Interviewer: The target is an SDR family NAD(P)-dependent oxidoreductase from Micrococcales, possibly just one domain of it.

Its sequence is: MTRTIVITGASDGIGAASAKQLAQLGEEVVVVGRNPEKTARVARTLGVDSFVADFSDLAQVRELAASLLEEYPRIDVLANNAGGVFGERTLTGDGYETTFQVNHLAPFLLTNLLLERLIESDASVIQTSSAAAKLFPRFDIDDLQGARRYSTTNAYG

The starting minibinder, 88 residues long, is: MIILGLEVRDKKGNPGVISLFSVDVPPEEADKFYEENKEELEAQGEIAADFAEKELSDIFEVLGTVVLKVEEDEDGKPVSVDYVRRPR

Predicted starting complex, target first:
């Protein structure tokens, strides 16, 4: 009963720790990180697949989605863990404020690019953010009264 | 909890709501939170709607922005969903 679990923001911190725990349980973990060297180190240490994508660049988000769809016929969990707080208000090359793009627009894009696969897989989508949690504590998509797309719930305190 | 999201219609014509982010406020405080943050939430909703029209139009049609209040049980499972305000 091996699940395919994609974790973004998994090159260190909570994401890497989660990837480790799930891999030790025998799950098929896929780690995604922004930094090539850190991501490769986590993947090598855990014996798992990895991808590099910088969420401040939406083209890389699209490339990530395409690669995931090509490589994994099922995605049972998408954990949107990438994020950060950027000290200065800057714009990305895509024209969006960097924090908003990295923490919200990019994961939103990734999730929706994968949407059909996630629905076919009866997947859970988990949204986490360390700094944004105080302002935007979680991403939750479950409309019990009308939505038929996907549902996820991950309460954290 | 408050969710900022988009109302959409998929390619088959089915309506739905796609969440952008959530804010952990009690449901009874949701209307006050919305009124205190209305301009920011509406601006972010407009950005997200324009983003989705630009980047995701081949997946769904954007119908508008929405703010929902969601009650969850102790396990984080949604037990009720209501509109706080649909932007006009």
């Amino acid at each position: 009963m091996t699940r395919t679990i994609v974790i973004t923001g998994a090159s260190d911190g909570i994401g890497a720790a989660s990837a480790k725990q799930l891999a030790q349980l025998g799950e098929e973990v896929v780690v995604v990180g922004r930094n090539p060297e850190k991501t490769a180190r986590v993947a090598r240490t855990l014996g798992v697949d990895s991808f590099v994508a910088d969420f401040s660049d939406l083209a890389q988000v699209r490339e990530l989605a395409a690669s995931l769809l090509e490589e994994y016929p099922r995605i049972d969990v998408l954990a949107n863990n990438a994020g950060g707080v950027f000290g200065e208000r800057t714009l990305t090359g895509d024209g969006y404020e960097t924090t908003f793009q990295v923490n919200h627009l990019a994961p939103f894009l990734l999730t929706n690019l994968l949407l059909e696969r996630l629905i076919e897989s009866d997947a859970s989508v988990i949204q986490t953010s360390s700094a944004a949690a105080k302002l935007f504590p979680r991403f939750d998509i479950d409309d019990l009264q009308g939505a038929r797309r996907y549902s996820t719930t991950n309460a954290y305190g | 909890m408050i969710i900022l999201g988009l109302e959409v219609r998929d390619k088959k014509g089915n309506p739905g709501v796609i969440s952008l982010f959530s804010v952990d406020v009690p449901p009874e405080e949701a209307d006050k939170f919305y009124e205190e943050n209305k301009e920011e939430l509406e601006a972010q909703g407009e950005i997200a709607a324009d983003f989705a029209e630009k980047e995701l139009s081949d997946i769904f049609e954007v119908l508008g922005t929405v703010v929902l209040k969601v009650e969850e049980d102790e396990d984080g499972k949604p037990v009720s969903v209501d509109y706080v305000r649909r932007p006009r």

Where does it sit?

Designer: Against a largely hydrophobic helical face that includes target Phe100, Leu105 and Phe108, and beside a strand carrying target Phe139. Every structure and binding outcome here is computed, not measured.

Interviewer: Take that binder as the template. Is p.Ser19Pro expected to increase its affinity?

Designer: No, little change is expected. Serine and proline alike rest against target Phe139 from the binder's second strand, although the pose shifts. The template stays.

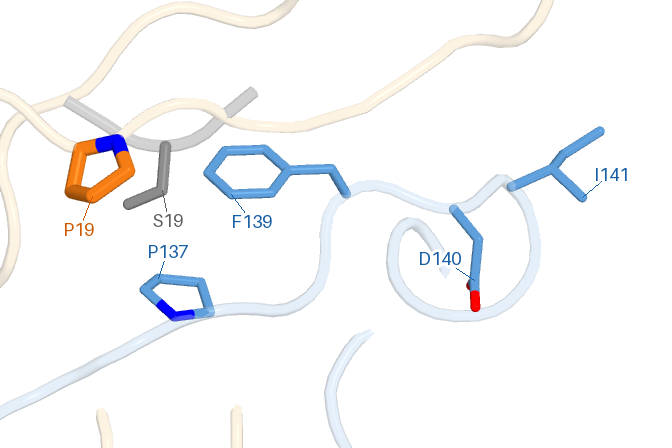
The p.Ser19Pro edit, with the old side chain gray, the new one orange, and target Pro137, Phe139, Asp140 and Ile141 blue. Dashes in these pictures mark polar contacts in a single prediction; the text goes by what most predictions agree on, which may be fewer bonds.

Interviewer: Weaker or stronger: the binder with p.Val23Asn, p.Gly76Leu and p.Val79Ile?

Designer: Neither, by prediction. Binder position 23 has no lasting contact either way, and positions 76 and 79 only graze the target before and after. The pose moves and binder Asp82 meets target Ser151, without evident benefit.

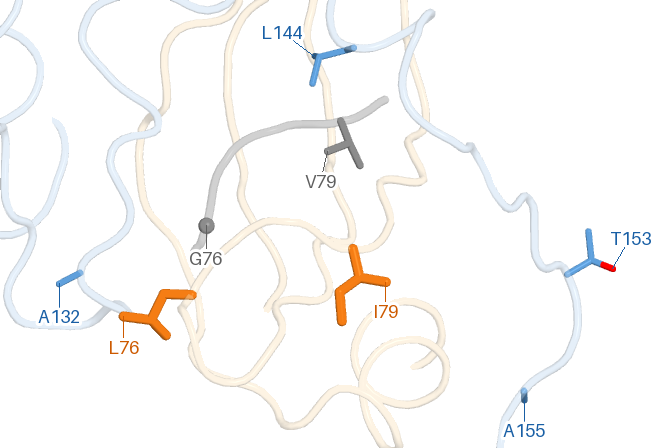
The p.Gly76Leu and p.Val79Ile edits with target Ala132 and Leu144.

Interviewer: Is the effect of p.Ser19Trp on affinity positive, negative, or null?

Designer: Negative, as modelled. Position 19 trades target Phe139 for Phe136, and binder Leu20 leaves target His104. The bulky indole may fit only by displacing the binder.

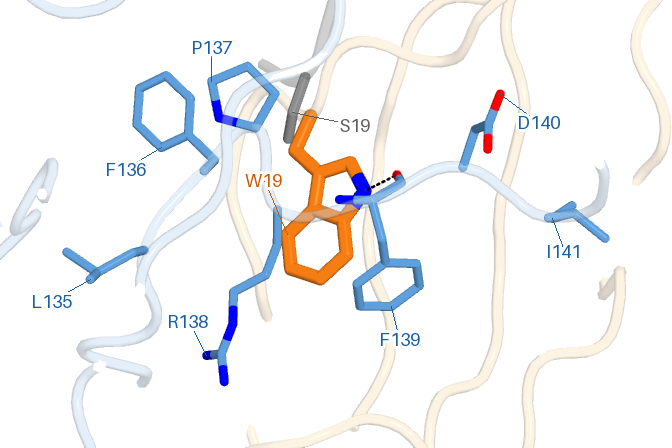
The p.Ser19Trp edit with target Leu135 through Ile141.

Interviewer: Would a variant with p.Ala48Gly, p.Phe51Trp and p.Glu55Arg lose grip?

Designer: Yes, its predicted grip loosens greatly. In the template's first helix, Ala48 skims target Leu105, Phe51 nestles among target Leu58, Tyr96, Leu105, Phe108 and Leu109, and Glu55 forms a salt bridge with target Arg62. The variant cannot be placed reliably, so helix weakening, crowding and charge repulsion are only possibilities.

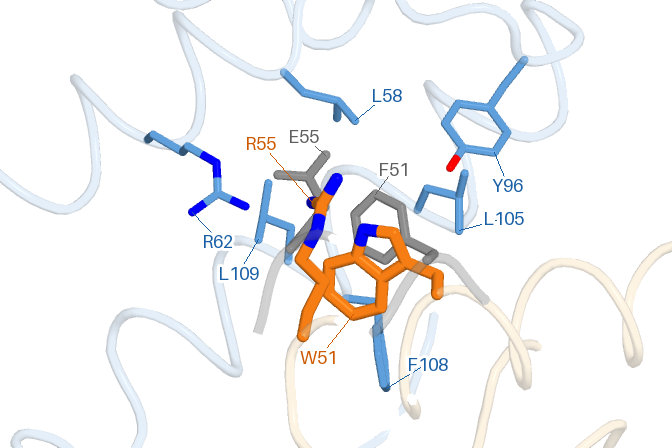
The p.Phe51Trp and p.Glu55Arg edits with target Arg62, Tyr96 and Phe108.

Interviewer: How would you tag p.Gly16Tyr: better, worse or tie?

Designer: Better, in the prediction. Glycine in the second strand hardly reaches target Arg149, whereas tyrosine lies against target Arg138. The pose adjusts, bringing binder Met1, Ile3 and Pro15 onto target Phe136, Phe139 and Ile141, respectively. The ring probably helps seat the binder along the target strand. This becomes the template.

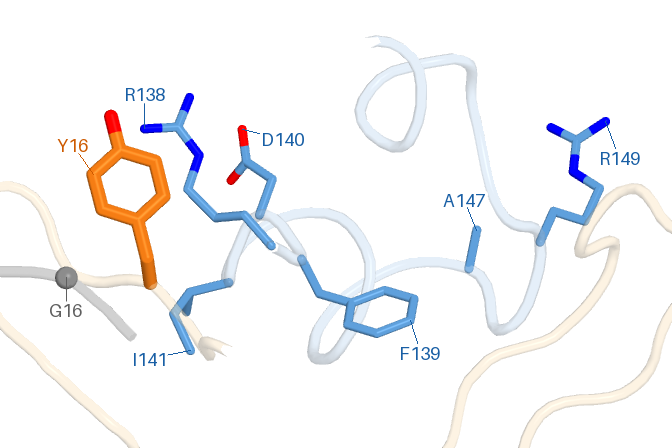
The p.Gly16Tyr edit with target Arg138, Phe139 and Arg149.

Interviewer: Suppose p.Ser22Trp were present. Would this be a poorer binder?

Designer: Yes, a poorer one is predicted. Serine in the second strand brushes target Ala133 and Lys134, while tryptophan finds no stable partner. The binder shifts, its Ser19 losing a backbone hydrogen bond to target Pro137 and its Pro15 leaving target Ile141. That suggests too little room for the ring.

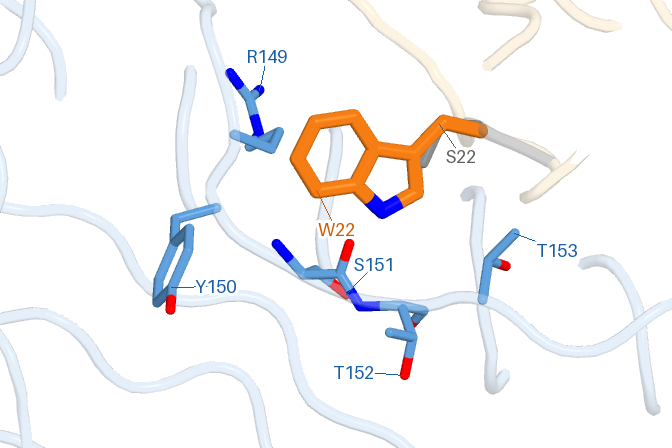
The p.Ser22Trp edit with target Arg149 through Thr153, the old binder overlaid on the new pose.

Interviewer: Are p.Asn14Lys, p.Phe51Leu and p.Val79Gln together expected to increase affinity?

Designer: Yes, an increase is expected, though the edited side chains hardly explain it. Position 14, previously free, puts a positive charge near target Arg138. Leu51 retains only target Tyr96 and Leu105, and position 79 remains peripheral. Elsewhere some contacts go, but binder Pro15 gains a backbone hydrogen bond with target Ile141, and binder Ile47 and Ala52 gain helical packing, which may compensate. All three edits enter the template.

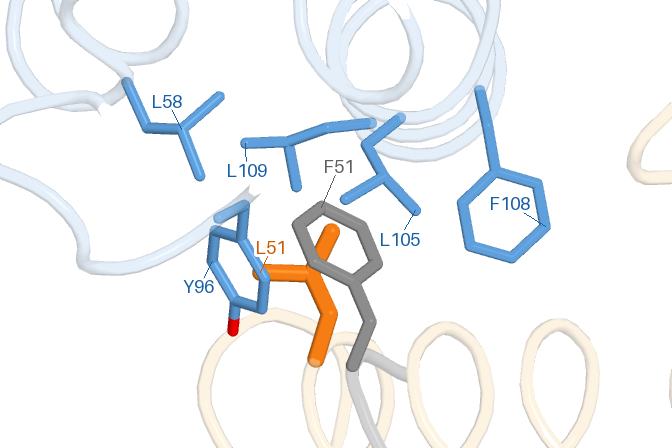
The p.Phe51Leu edit with target Tyr96, Leu105 and Phe108.

Interviewer: Weaker or stronger with p.Ser80Val?

Designer: Neither, as computed. Serine in the fourth strand grazes target Arg148, while valine settles against target Phe139 and Leu144. However, binder Val81 loses target Phe139, and the backbone bond to target Ile141 disappears, so gains and losses may cancel. The template keeps serine.

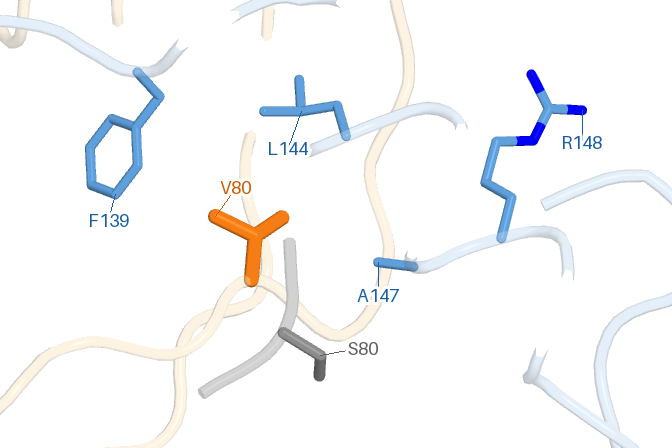
The p.Ser80Val edit with target Phe139, Leu144 and Arg148.

Interviewer: Is the effect of p.Ala48Tyr positive, negative, or null?

Designer: The predicted effect is negative. Alanine lightly touches target Leu105 and Phe108; tyrosine presses against both, plus target Phe100. But the binder moves, and its Glu7 and Pro15 lose target Ile141. Extra bulk on the helix seems to cost contact along the strand.

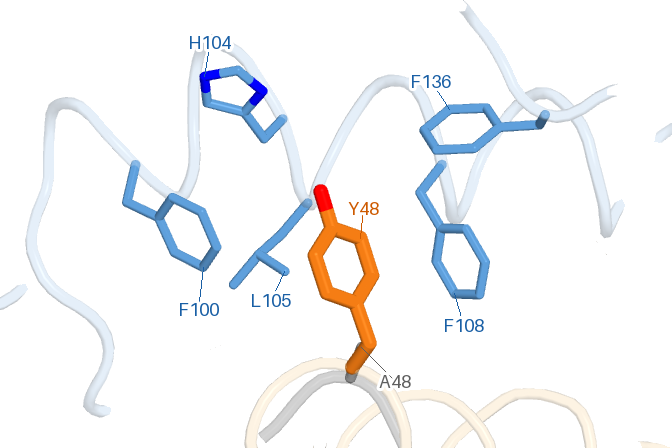
The p.Ala48Tyr edit with target Phe100, Leu105 and Phe108.

Interviewer: Would a variant with p.Leu20Val, p.Glu55Pro and p.Lys77Gly lose grip?

Designer: Yes, its grip is expected to loosen. Leu20 spans target Phe100, His104 and Phe108, while the shorter valine reaches only the last. Pro55 meets target Asn112 and Leu113 but gives up the salt bridge to target Arg62, and may strain the helix. Gly77 removes a positive charge near target Arg149 and makes no lasting contact. The pose shifts, and no single edit can be blamed.

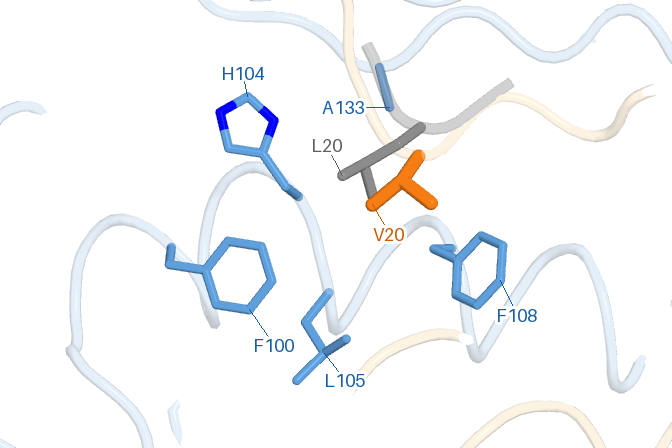
The p.Leu20Val edit with target Phe100, His104 and Phe108.

Interviewer: Better, worse or tie for p.Ser19Gln, p.Ile59Trp and p.Glu72Gln?

Designer: Worse, by prediction. Ser19 hydrogen-bonds to the backbone of target Phe136 and Pro137; glutamine, in an altered pose, merely brushes target Phe108 and Phe139. Binder positions 59 and 72 make little contact either way, so the lost bonds are a plausible cause, though not an isolated one.

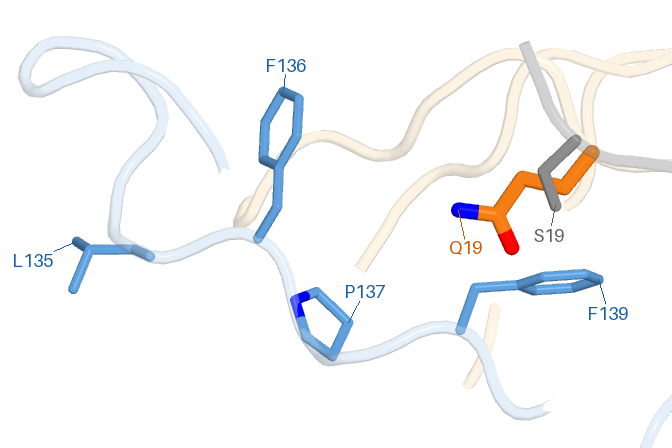
The p.Ser19Gln edit with target Phe136, Pro137 and Phe139.

Interviewer: Suppose p.Leu20Val, p.Ala48Ile and p.Val81Met were present. A poorer binder?

Designer: Yes, far poorer, as modelled. Val20 again holds only target Phe108. Met81 abandons valine's packing against target Phe139, Leu144 and Tyr150. Ile48 engages the target's helical face more than alanine does, but the binder shifts and its Pro15 and Ser19 lose their hydrogen bonds. These losses may compound.

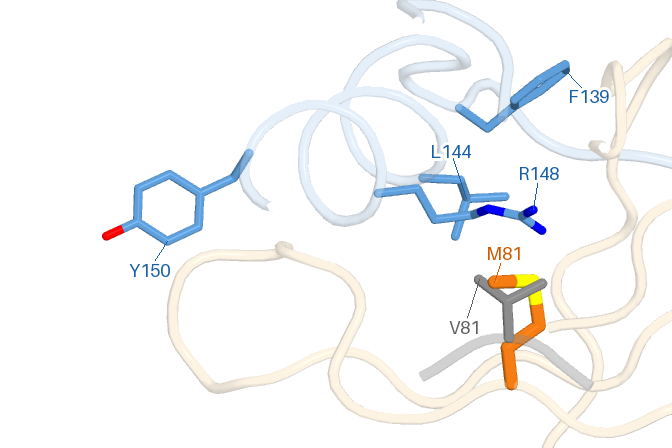
The p.Val81Met edit with target Phe139, Leu144 and Tyr150.

Interviewer: Are p.Pro15Tyr, p.Leu51Phe and p.Phe60Trp expected to increase affinity?

Designer: Yes, an increase is expected. Tyr15 keeps proline's packing and backbone bond with target Ile141. The restored Phe51 regains target Leu58, Phe108 and Leu109. In a binder loop, Phe60 simply leans on target Asn112, whereas tryptophan, with its ring NH, hydrogen-bonds to it and reaches target Leu115 and Arg138. Any of the three may contribute, and all join the template.

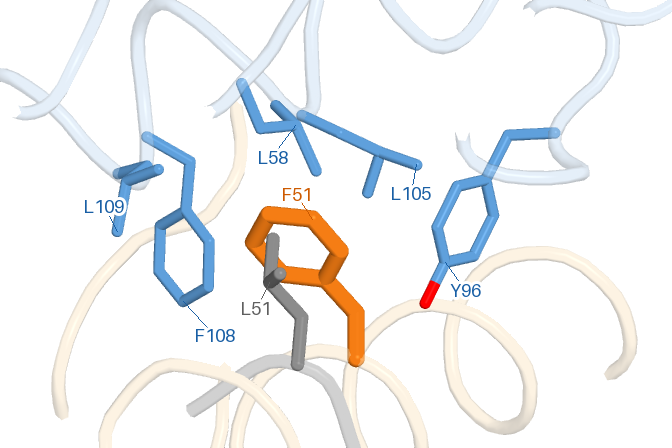
The p.Leu51Phe edit with target Leu58, Phe108 and Leu109.

Interviewer: Weaker or stronger with p.Lys77Leu?

Designer: Neither is predicted. Lysine in this binder loop skims target Phe136 and Thr152, and leucine makes similarly glancing contacts, probably too light to matter. The template stays.

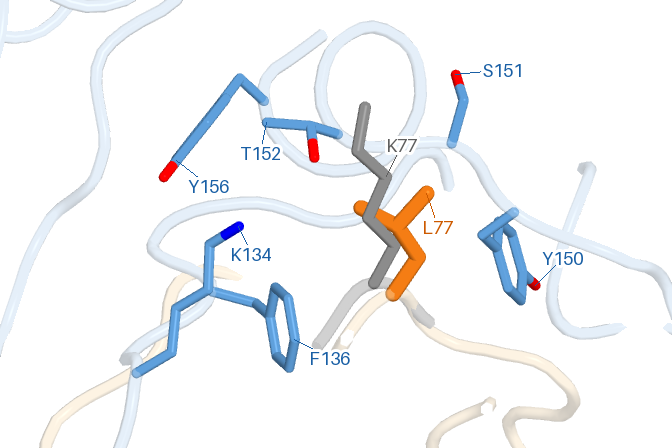
The p.Lys77Leu edit with target Lys134, Phe136 and Thr152.

Interviewer: Positive, negative, or null for p.Ile18Thr?

Designer: Essentially null, as computed. Both side chains sit against target Phe108 from the second strand. Threonine adds hydrogen bonds to target Asn112 and the backbone of target Pro137, perhaps just repaying the cost of taking its hydroxyl out of water. Isoleucine stays.

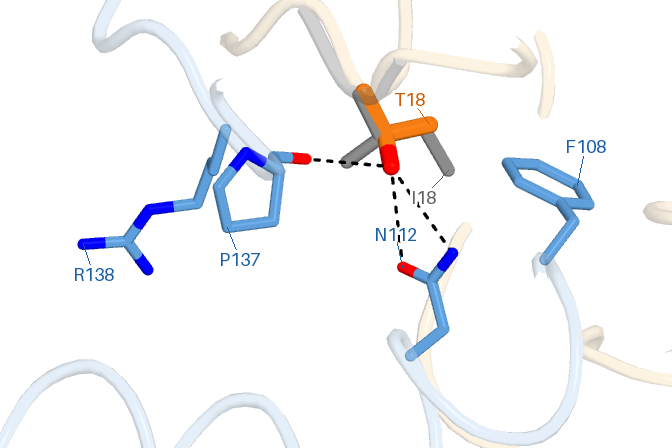
The p.Ile18Thr edit with target Phe108, Asn112 and Pro137.

Interviewer: Which design ranks best overall?

Designer: The template carrying p.Asn14Lys, p.Pro15Tyr, p.Gly16Tyr, p.Phe60Trp and p.Val79Gln, with Phe51 as at the start. It is predicted to be far better than the starting binder, with a confidently modelled interface.

Its sequence is: MIILGLEVRDKKGKYYVISLFSVDVPPEEADKFYEENKEELEAQGEIAADFAEKELSDIWEVLGTVVLKVEEDEDGKPQSVDYVRRPR

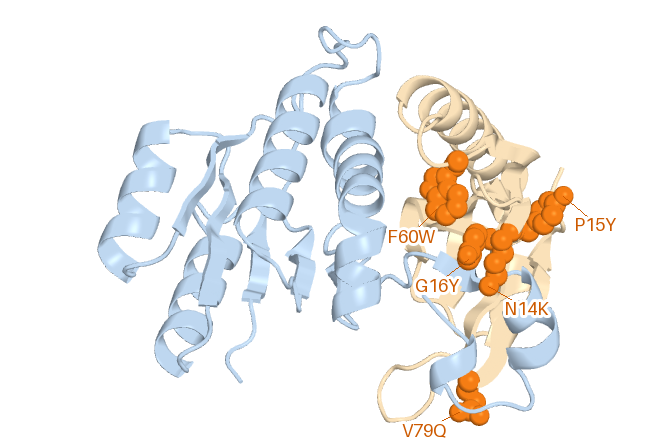
The whole final complex, target pale blue and binder pale orange, with side chains differing from the start as orange spheres.

Interviewer: So what does this target want from a binder?

Designer: The predictions favor holding its strand and helical face together. Along the strand, binder Tyr15, Val17 and Ser19 pair backbones with target Ile141, Phe139 and Pro137. Tyrosine at binder position 16, lying over target Arg138, is the only edit that helps in isolation. Position 19 seems to suit a compact residue, and binder Val81 supplies hydrophobic cover for target Phe139 and Leu144.

On the helical face, they favor hydrophobic side chains at binder positions 20, 47 and 51, around target Tyr96, Phe100 and Phe108. Phenylalanine at 51 makes the broader contact, though leucine also appears in an improved variant. Binder Glu55 complements target Arg62, and binder Trp60 offers both packing and a hydrogen bond.

They disfavor large rings at binder positions 19, 22 and 48. Shortening binder Leu20 or replacing its Glu55 or Val81 also looks risky, though that evidence comes only from combined edits. Added local contact seems worth little when it pulls the binder away from the target strand.